# Tuning a nanobody against a Streptomyces carrier domain

The target, a carrier domain-containing protein from Streptomyces: MAEVRDQIRSFIIKEILKGGSEDDLADDLNLRESGVLNSLATMQLVTFIEDEFGIDVALHDPRLHFTTVTHLTQYVKDRQAQPDER

The starting binder, a 119-residue nanobody: QVKLEESGGGLVQAGRSLRLSCAASEHIDDNYLMGWFRQAPGKERESVAVINVSNDLTSYADSVKGRFTISRDNAKKTLYLQMNSLKPEDTAVYYCAAIKRGKIPPTSWGQGTQVTVSS

The two are predicted to dock like this:
Amino acid sequence: MAEVRDQIRSFIIKEILKGGSEDDLADDLNLRESGVLNSLATMQLVTFIEDEFGIDVALHDPRLHFTTVTHLTQYVKDRQAQPDER
Amino acid sequence: QVKLEESGGGLVQAGRSLRLSCAASEHIDDNYLMGWFRQAPGKERESVAVINVSNDLTSYADSVKGRFTISRDNAKKTLYLQMNSLKPEDTAVYYCAAIKRGKIPPTSWGQGTQVTVSS
Repeated sequence: MAEVRDQIRSFIIKEILKGGSEDDLADDLNLRESGVLNSLATMQLVTFIEDEFGIDVALHDPRLHFTTVTHLTQYVKDRQAQPDER
Repeated sequence: QVKLEESGGGLVQAGRSLRLSCAASEHIDDNYLMGWFRQAPGKERESVAVINVSNDLTSYADSVKGRFTISRDNAKKTLYLQMNSLKPEDTAVYYCAAIKRGKIPPTSWGQGTQVTVSS
């Protein structure tokens, strides 16, 4: 199955960056400080994560979980391992 | 196509508050997000606040976090933006929008309401 990281990267590049370069999206890039995630893009990424991975986002401030691709990937993996947590 | 109508804009002194309203012509279902956007003269339209209709999760632009609050009233089919501690840089036309989940361009926009913050 596709890696969680790869699915998250694909969504960001395709839908948020509108097909931008893979080189513009490093795994440790701060997505909010870099301008990749504005308020709409953040919410769309949250909805993608909920829909694609079947998890509920428990926090009201998604920047705590969506600062980098690395953090997002780990967050999703942790939630898949513990689906009852909120 | 849902019709959106903004109200509540006007001229206000810096440090004061305004509340914007957006009336929807029909119920907005769980397949949608709702949001407030703004466009200052000579600048691109930017997202200000977005709310997920299904769970009320919110996201804000850094420039307004802690000062602005998005909320909604399902029974009235109305979206709100409470704008506190207004600054001259908040001066813009404010737009209400409906956005399908997983899609970036909004499907519907309101006509906009002017907010002018004087120093």

The site is largely helical. The nanobody's CDR loops and framework gather around the target's Ser39, Leu40, Met43 and Gln44, with CDR3 reaching on to Thr47 and Asp51.

All structures and binding outcomes here are computed, not measured. Each design is compared with its parent, the best design so far. Numbering runs sequentially along each chain, not by an antibody scheme.

## 1. Position 57

Claim: isoleucine in place of the binder's Leu57 improves binding. Agree or disagree?

Result: Disagree; predicted binding is about equal.

This CDR2 side chain shifts from the target's Met43 to its Leu59, and the binder's Lys65 moves away from the like-charged target Arg63. Trading one hydrophobic contact for another seems to gain nothing, and Leu57 stays.

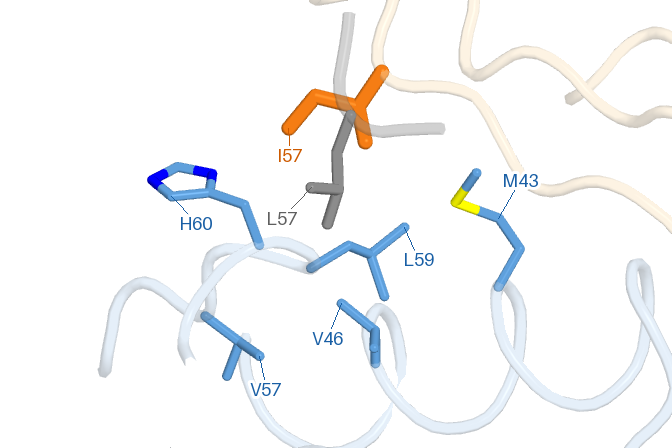
Isoleucine (orange) in place of Leu57 (gray), with target residues including Met43 and Leu59 in blue. Throughout, dashed lines are the polar contacts of just the one model drawn; some don't hold up in repeat predictions, and the text doesn't count them.

## 2. Position 33

Would isoleucine in place of Leu33, in CDR1, make the binder better?

Result: Probably, yes; it is predicted to bind better.

Leucine touches the target's Met43 and Gln44, while isoleucine keeps only Met43. The binder's Asn52 now also rests against Met43, so the benefit may be indirect. This design becomes the parent.

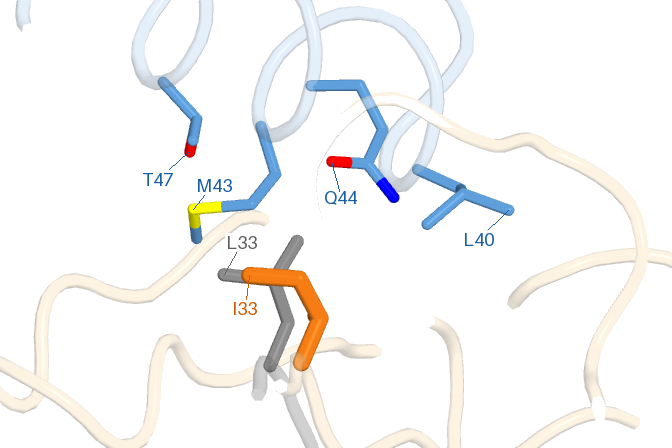
Isoleucine in place of Leu33, beside target Met43 and Gln44.

## 3. Position 104

What is the verdict on tyrosine in place of the binder's Ile104: tighter, looser or the same?

Result: Much looser, by prediction.

In CDR3, isoleucine nestles among the target's Ile16, Leu40, Ala41 and Gln44. Tyrosine keeps only Leu40, adding contact and a backbone hydrogen bond with target Lys18, while the binder's Pro106 meets Leu40. The ring is probably too bulky for this mostly hydrophobic patch, and Ile104 stays.

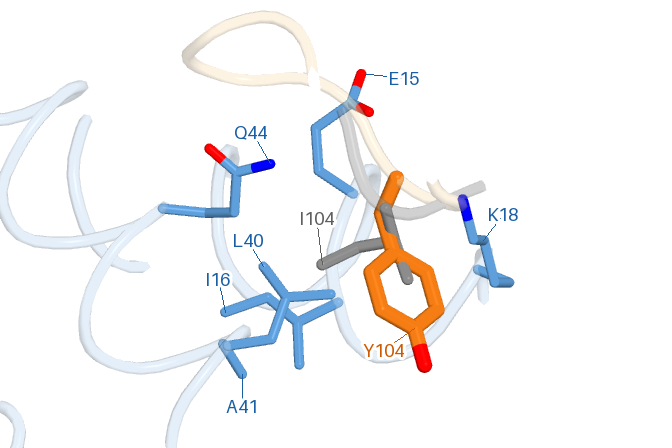
Tyrosine in place of Ile104, with target Ile16, Lys18, Leu40, Ala41 and Gln44.

## 4. Positions 57 and 102

With arginine in place of Leu57 and tyrosine in place of Gly102, is the binder tighter or looser than its parent?

Result: Tighter, the prediction says.

Arg57 keeps leucine's contact with target Met43 and adds Leu59, salt bridges to Glu50 and Asp56, and a hydrogen bond to the Val57 backbone.

In CDR3, glycine offers only a backbone hydrogen bond to target Gln44. Tyr102 retains it, lies against Phe11, Thr47, Phe48 and Asp51, and hydrogen-bonds to Asp51. Nearby, the binder's Lys103 settles against target Glu15, and Ile104 leaves Gln44. This design alone cannot divide the credit, and both swaps carry forward.

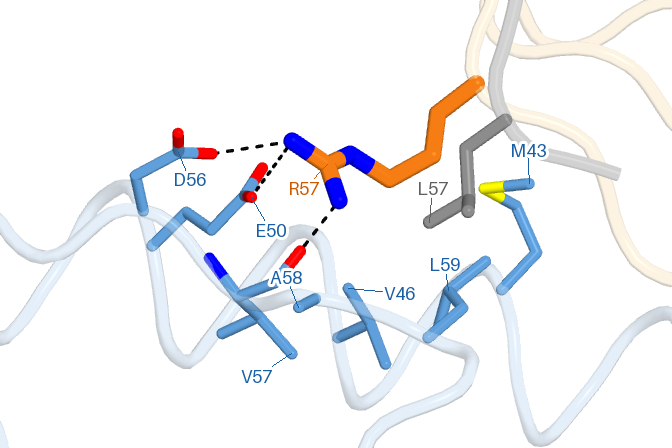
Arginine in place of Leu57, with target Met43, Glu50, Asp56, Val57 and Leu59.

## 5. Position 57

Is glycine in place of the binder's Arg57 affinity-enhancing, affinity-reducing or affinity-neutral?

Result: Affinity-neutral in the prediction.

The salt bridges and hydrogen bond vanish, and glycine only grazes target Met43 and Leu59. Exposed salt bridges often earn little because water competes for the charges. The parent keeps Arg57, but Tyr102 now looks like the source of the previous gain.

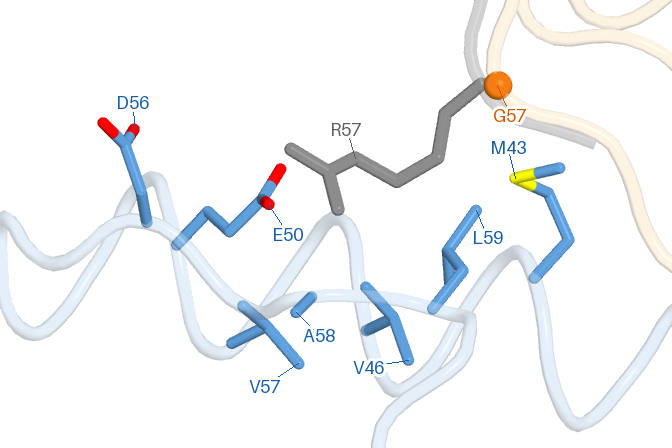
Glycine in place of Arg57, near target Met43, Glu50, Asp56 and Leu59.

## 6. Positions 59 and 99

Claim: glutamate in place of Ser59, with tyrosine in place of Ile99, makes a better binder. Agree or disagree?

Result: Disagree; it is predicted to bind far worse.

In CDR2, Glu59 touches target Ser39, Thr42 and Met43 but lacks serine's hydrogen bond to the Ser39 backbone. In CDR3, Tyr99 meets target Leu40 as isoleucine does.

Despite some new contacts elsewhere, CDR3 loses the hydrogen bonds from Lys100 to target Gln44 and from Tyr102 to Asp51, plus Arg101's contact with Thr47. Either larger side chain could be unsettling the fit, and neither is kept.

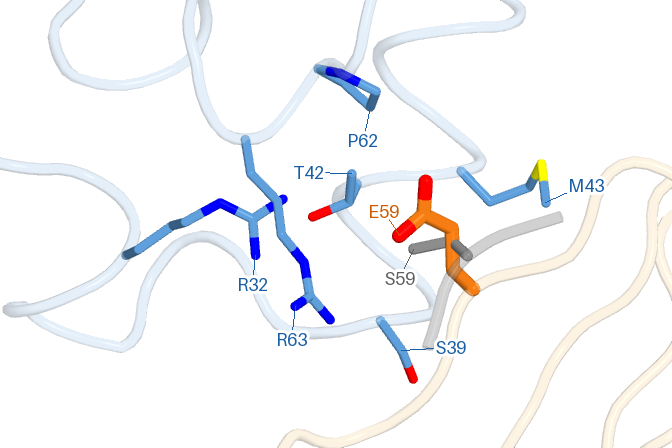
Glutamate in place of Ser59, beside target Ser39, Thr42 and Met43.

## 7. Position 33

Would methionine in place of Ile33 make the binder better?

Result: Probably not; modelled binding looks unchanged.

The longer, flexible chain reaches past target Met43 to Gln44 and Thr47. Touching more residues brings no evident benefit here, so Ile33 stays.

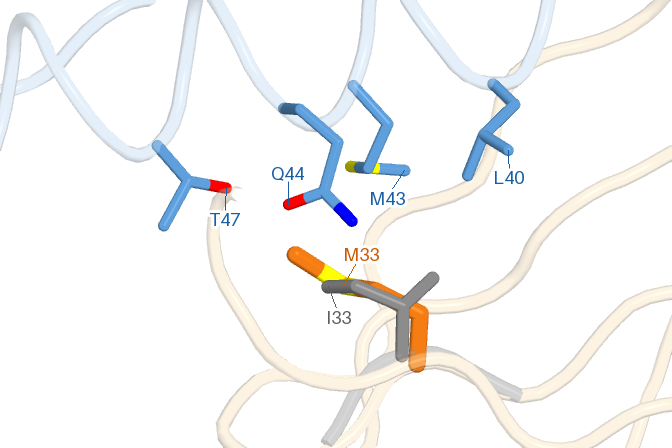
Methionine in place of Ile33, with target Met43, Gln44 and Thr47.

## 8. Position 103

What is the verdict on asparagine in place of the binder's Lys103: tighter, looser or the same?

Result: Predicted binding is far looser.

This CDR3 lysine lies along target Glu15 and forms a salt bridge with it. Short, neutral asparagine does neither, keeping only the backbone hydrogen bond to Gln44. Unlike the charge pairs at position 57, this one appears to matter, and Lys103 stays.

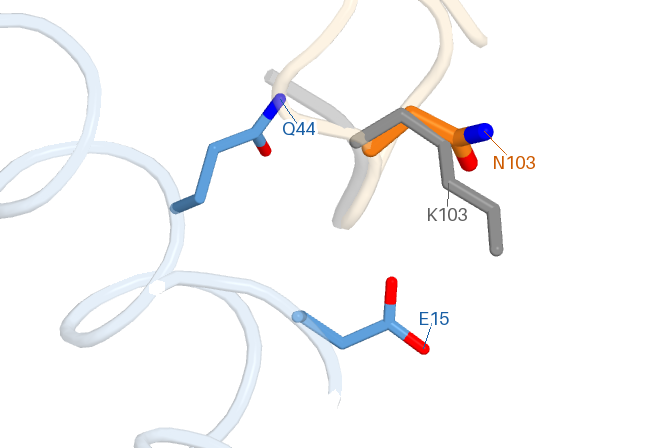
Asparagine in place of Lys103, near target Glu15 and Gln44.

## 9. Position 105

Relative to the parent, does aspartate in place of Pro105 give a tighter or a looser binder?

Result: Tighter, as modelled.

This CDR3 proline has no lasting contact with the target. Aspartate forms a salt bridge with target Lys18, which plausibly outweighs the binder's Ile104 slipping off target Ala41. This design becomes the parent.

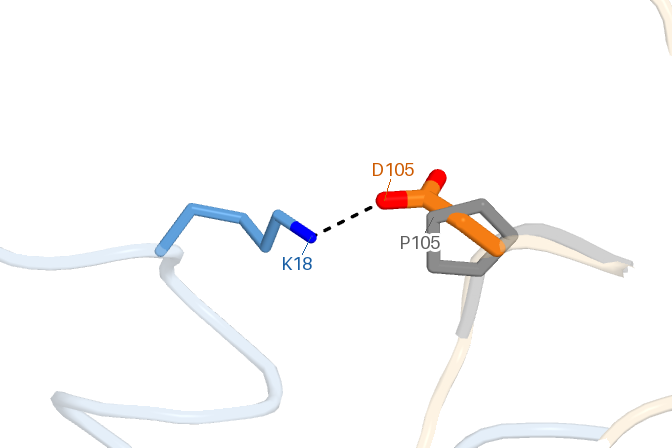
Aspartate in place of Pro105, beside target Lys18.

## 10. Positions 33 and 101

Is phenylalanine in place of Ile33, with asparagine in place of Arg101, affinity-enhancing, affinity-reducing or affinity-neutral?

Result: Strongly affinity-reducing, by prediction.

In the parent, Ile33 touches target Met43, while Arg101 in CDR3 rests on Thr47 and pairs with Asp51. The variant cannot be placed reliably on the target, so its contacts are unknown. Crowding by the ring or loss of the charge could be responsible. Both swaps are dropped.

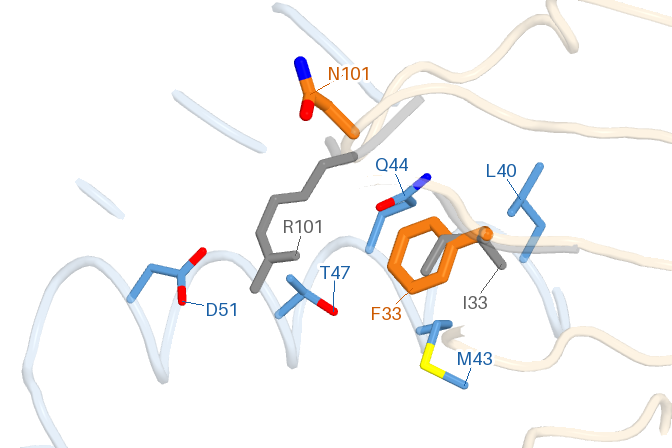
Phenylalanine in place of Ile33 and asparagine in place of Arg101, overlaid on the parent's pose near target Met43, Thr47 and Asp51.

## 11. Positions 101 and 102

Claim: phenylalanines in place of both Arg101 and Tyr102 make a better binder. Agree or disagree?

Result: Disagree; predicted binding is much worse.

Again, no trustworthy binding arrangement emerges. Phenylalanine can supply neither arginine's salt bridge nor tyrosine's hydrogen bond to target Asp51. Leaving that acid without partners is a plausible cause, though the swaps cannot be separated. The parent stands.

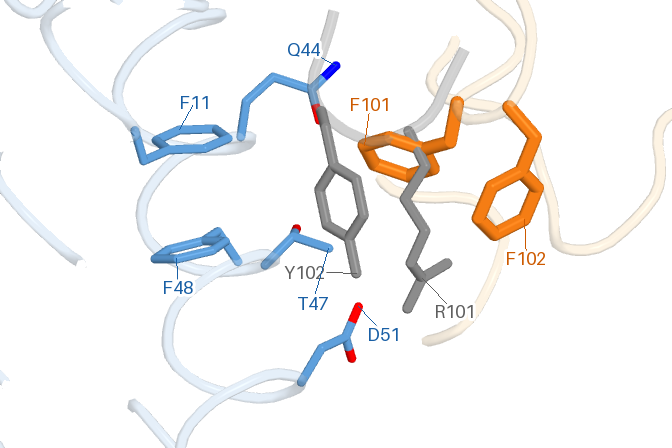
Phenylalanines in place of Arg101 and Tyr102, overlaid on the parent's pose near target Phe11, Thr47, Phe48 and Asp51.

## 12. Positions 102 and 103

Would asparagines in place of both Tyr102 and Lys103 make the binder better?

Result: Probably not; it looks far worse in the prediction.

Asn102 loses the ring's contacts with target Phe11 and Phe48 and only brushes Gln44, Thr47 and Asp51. Asn103 gives up Glu15, and the binder's Asn52 loses a hydrogen bond to target Thr47. Asn103 is already very costly alone in design 8, so Asn102's share is unclear. Neither is kept.

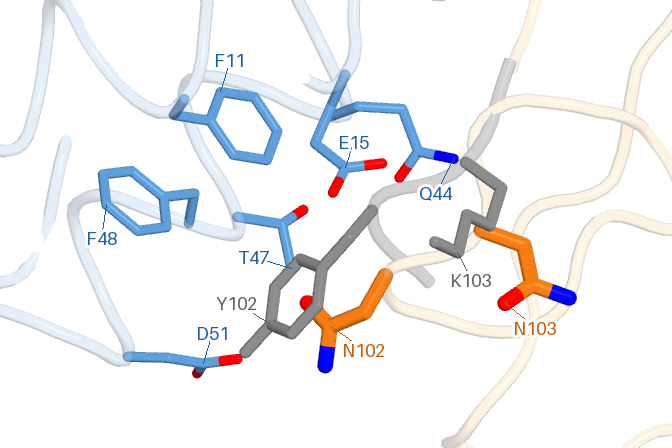
Asparagines in place of Tyr102 and Lys103, with target Phe11, Glu15, Phe48 and Asp51.

## 13. Position 102

What is the verdict on glycine in place of the binder's Tyr102: tighter, looser or the same?

Result: Looser, according to the prediction.

The backbone hydrogen bond to target Gln44 survives, but the contacts with Phe11, Thr47, Phe48 and Asp51 go. The binder's Lys103 also lies less closely against target Glu15, while Arg57 picks up Val46. This reversal supports Tyr102 as the useful swap in design 4, and it stays.

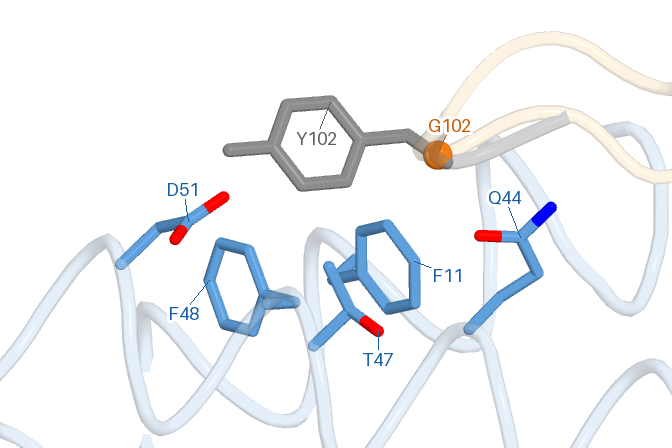
Glycine in place of Tyr102, with target Phe11, Gln44, Thr47, Phe48 and Asp51.

## 14. Position 33

Relative to the parent, does valine in place of Ile33 give a tighter or a looser binder?

Result: Neither; predicted affinity roughly matches the parent's.

Valine is a carbon shorter but still touches target Met43. Isoleucine, methionine and valine all serve here, and the contacts do not clearly explain why leucine fares worse. Ile33 remains.

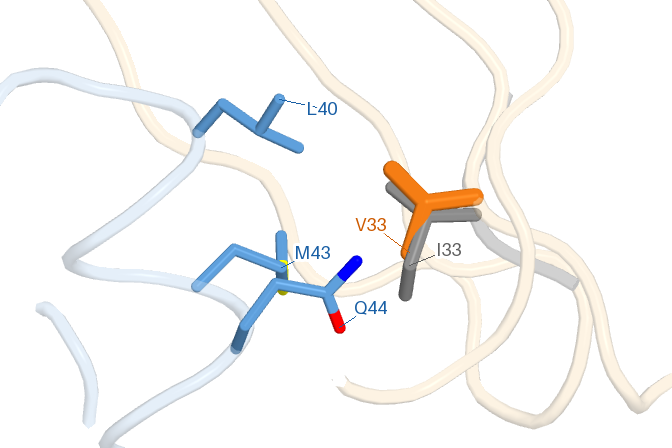
Valine in place of Ile33, near target Leu40, Met43 and Gln44.

## 15. Positions 101 and 103

Is glutamine in place of Arg101, with histidine in place of Lys103, affinity-enhancing, affinity-reducing or affinity-neutral?

Result: Sharply affinity-reducing, as computed.

Gln101 loses the salt bridge to target Asp51 and hardly reaches the surface. His103 keeps the backbone bond to target Gln44 but offers Glu15 only a hydrogen bond. The binder's Asn52 also lets go of target Thr47. Neutral polar groups seem poor substitutes for this pair of positive charges, and both swaps are dropped.

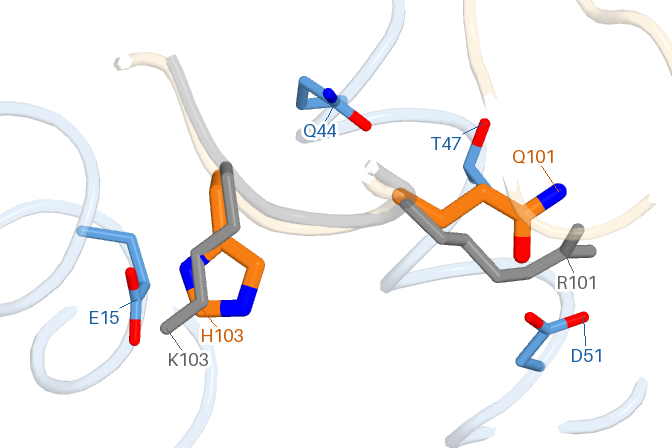
Glutamine in place of Arg101 and histidine in place of Lys103, with target Glu15, Gln44, Thr47 and Asp51.

## 16. Position 102

Claim: histidine in place of Tyr102 makes a better binder. Agree or disagree?

Result: Disagree; the two are predicted to be about equal.

Histidine reproduces tyrosine's contacts with target Phe11, Thr47, Phe48 and Asp51, along with both hydrogen bonds. The binder's Lys103 and Arg57 change contacts just as they do in design 13, so glycine's penalty probably comes from the missing side chain itself. Tyr102 stays.

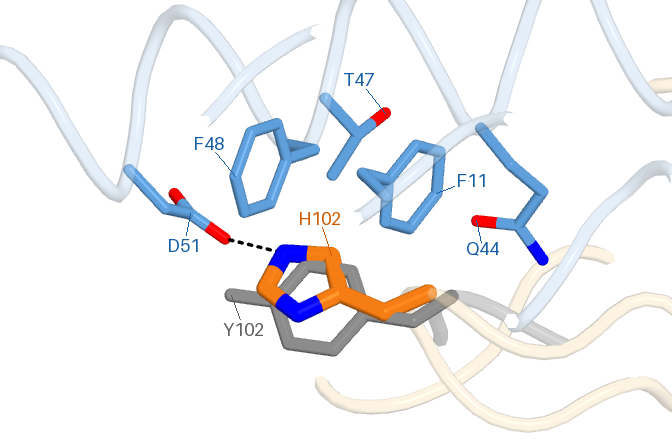
Histidine in place of Tyr102, with target Phe11, Thr47, Phe48 and Asp51.

## The best design

Design 9, carrying Ile33, Arg57, Tyr102 and Asp105, is the best overall: QVKLEESGGGLVQAGRSLRLSCAASEHIDDNYIMGWFRQAPGKERESVAVINVSNDRTSYADSVKGRFTISRDNAKKTLYLQMNSLKPEDTAVYYCAAIKRYKIDPTSWGQGTQVTVSS

It is predicted to bind far better than the starting nanobody, with moderate confidence in the modelled interface.

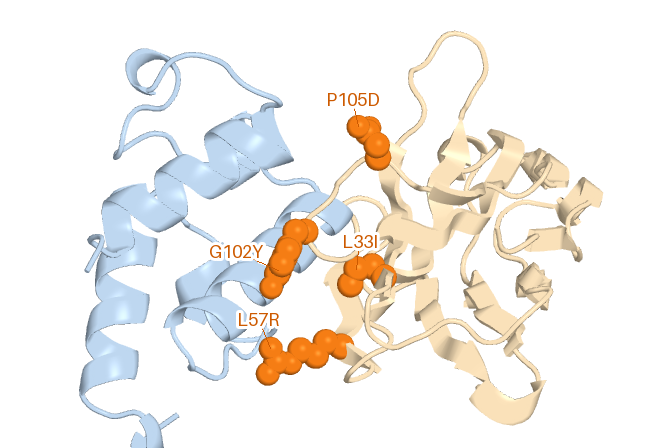
The final complex, with the target pale blue, the binder pale orange and the changed side chains as orange spheres.

## What this target wants

The predictions favor a binder anchored by CDR3, whose backbone hydrogen-bonds to target Gln44. Position 102 suits a ring that covers target Phe11 and Phe48 and can hydrogen-bond to Asp51, either tyrosine or histidine. Position 104 suits compact, hydrophobic isoleucine against target Ile16 and Leu40.

They also favor matched charges: the binder's Lys103 opposite target Glu15, Asp105 opposite Lys18, and probably Arg101 opposite Asp51, although Arg101 is only ever swapped alongside another residue. Outside CDR3, position 33 does well with isoleucine, valine or methionine against target Met43, while position 57 is permissive.

The modelled outcomes argue against tyrosine at 104, glycine at 102, removing CDR3's positive charges at 101 and 103, and enlarging positions 59 and 99 together.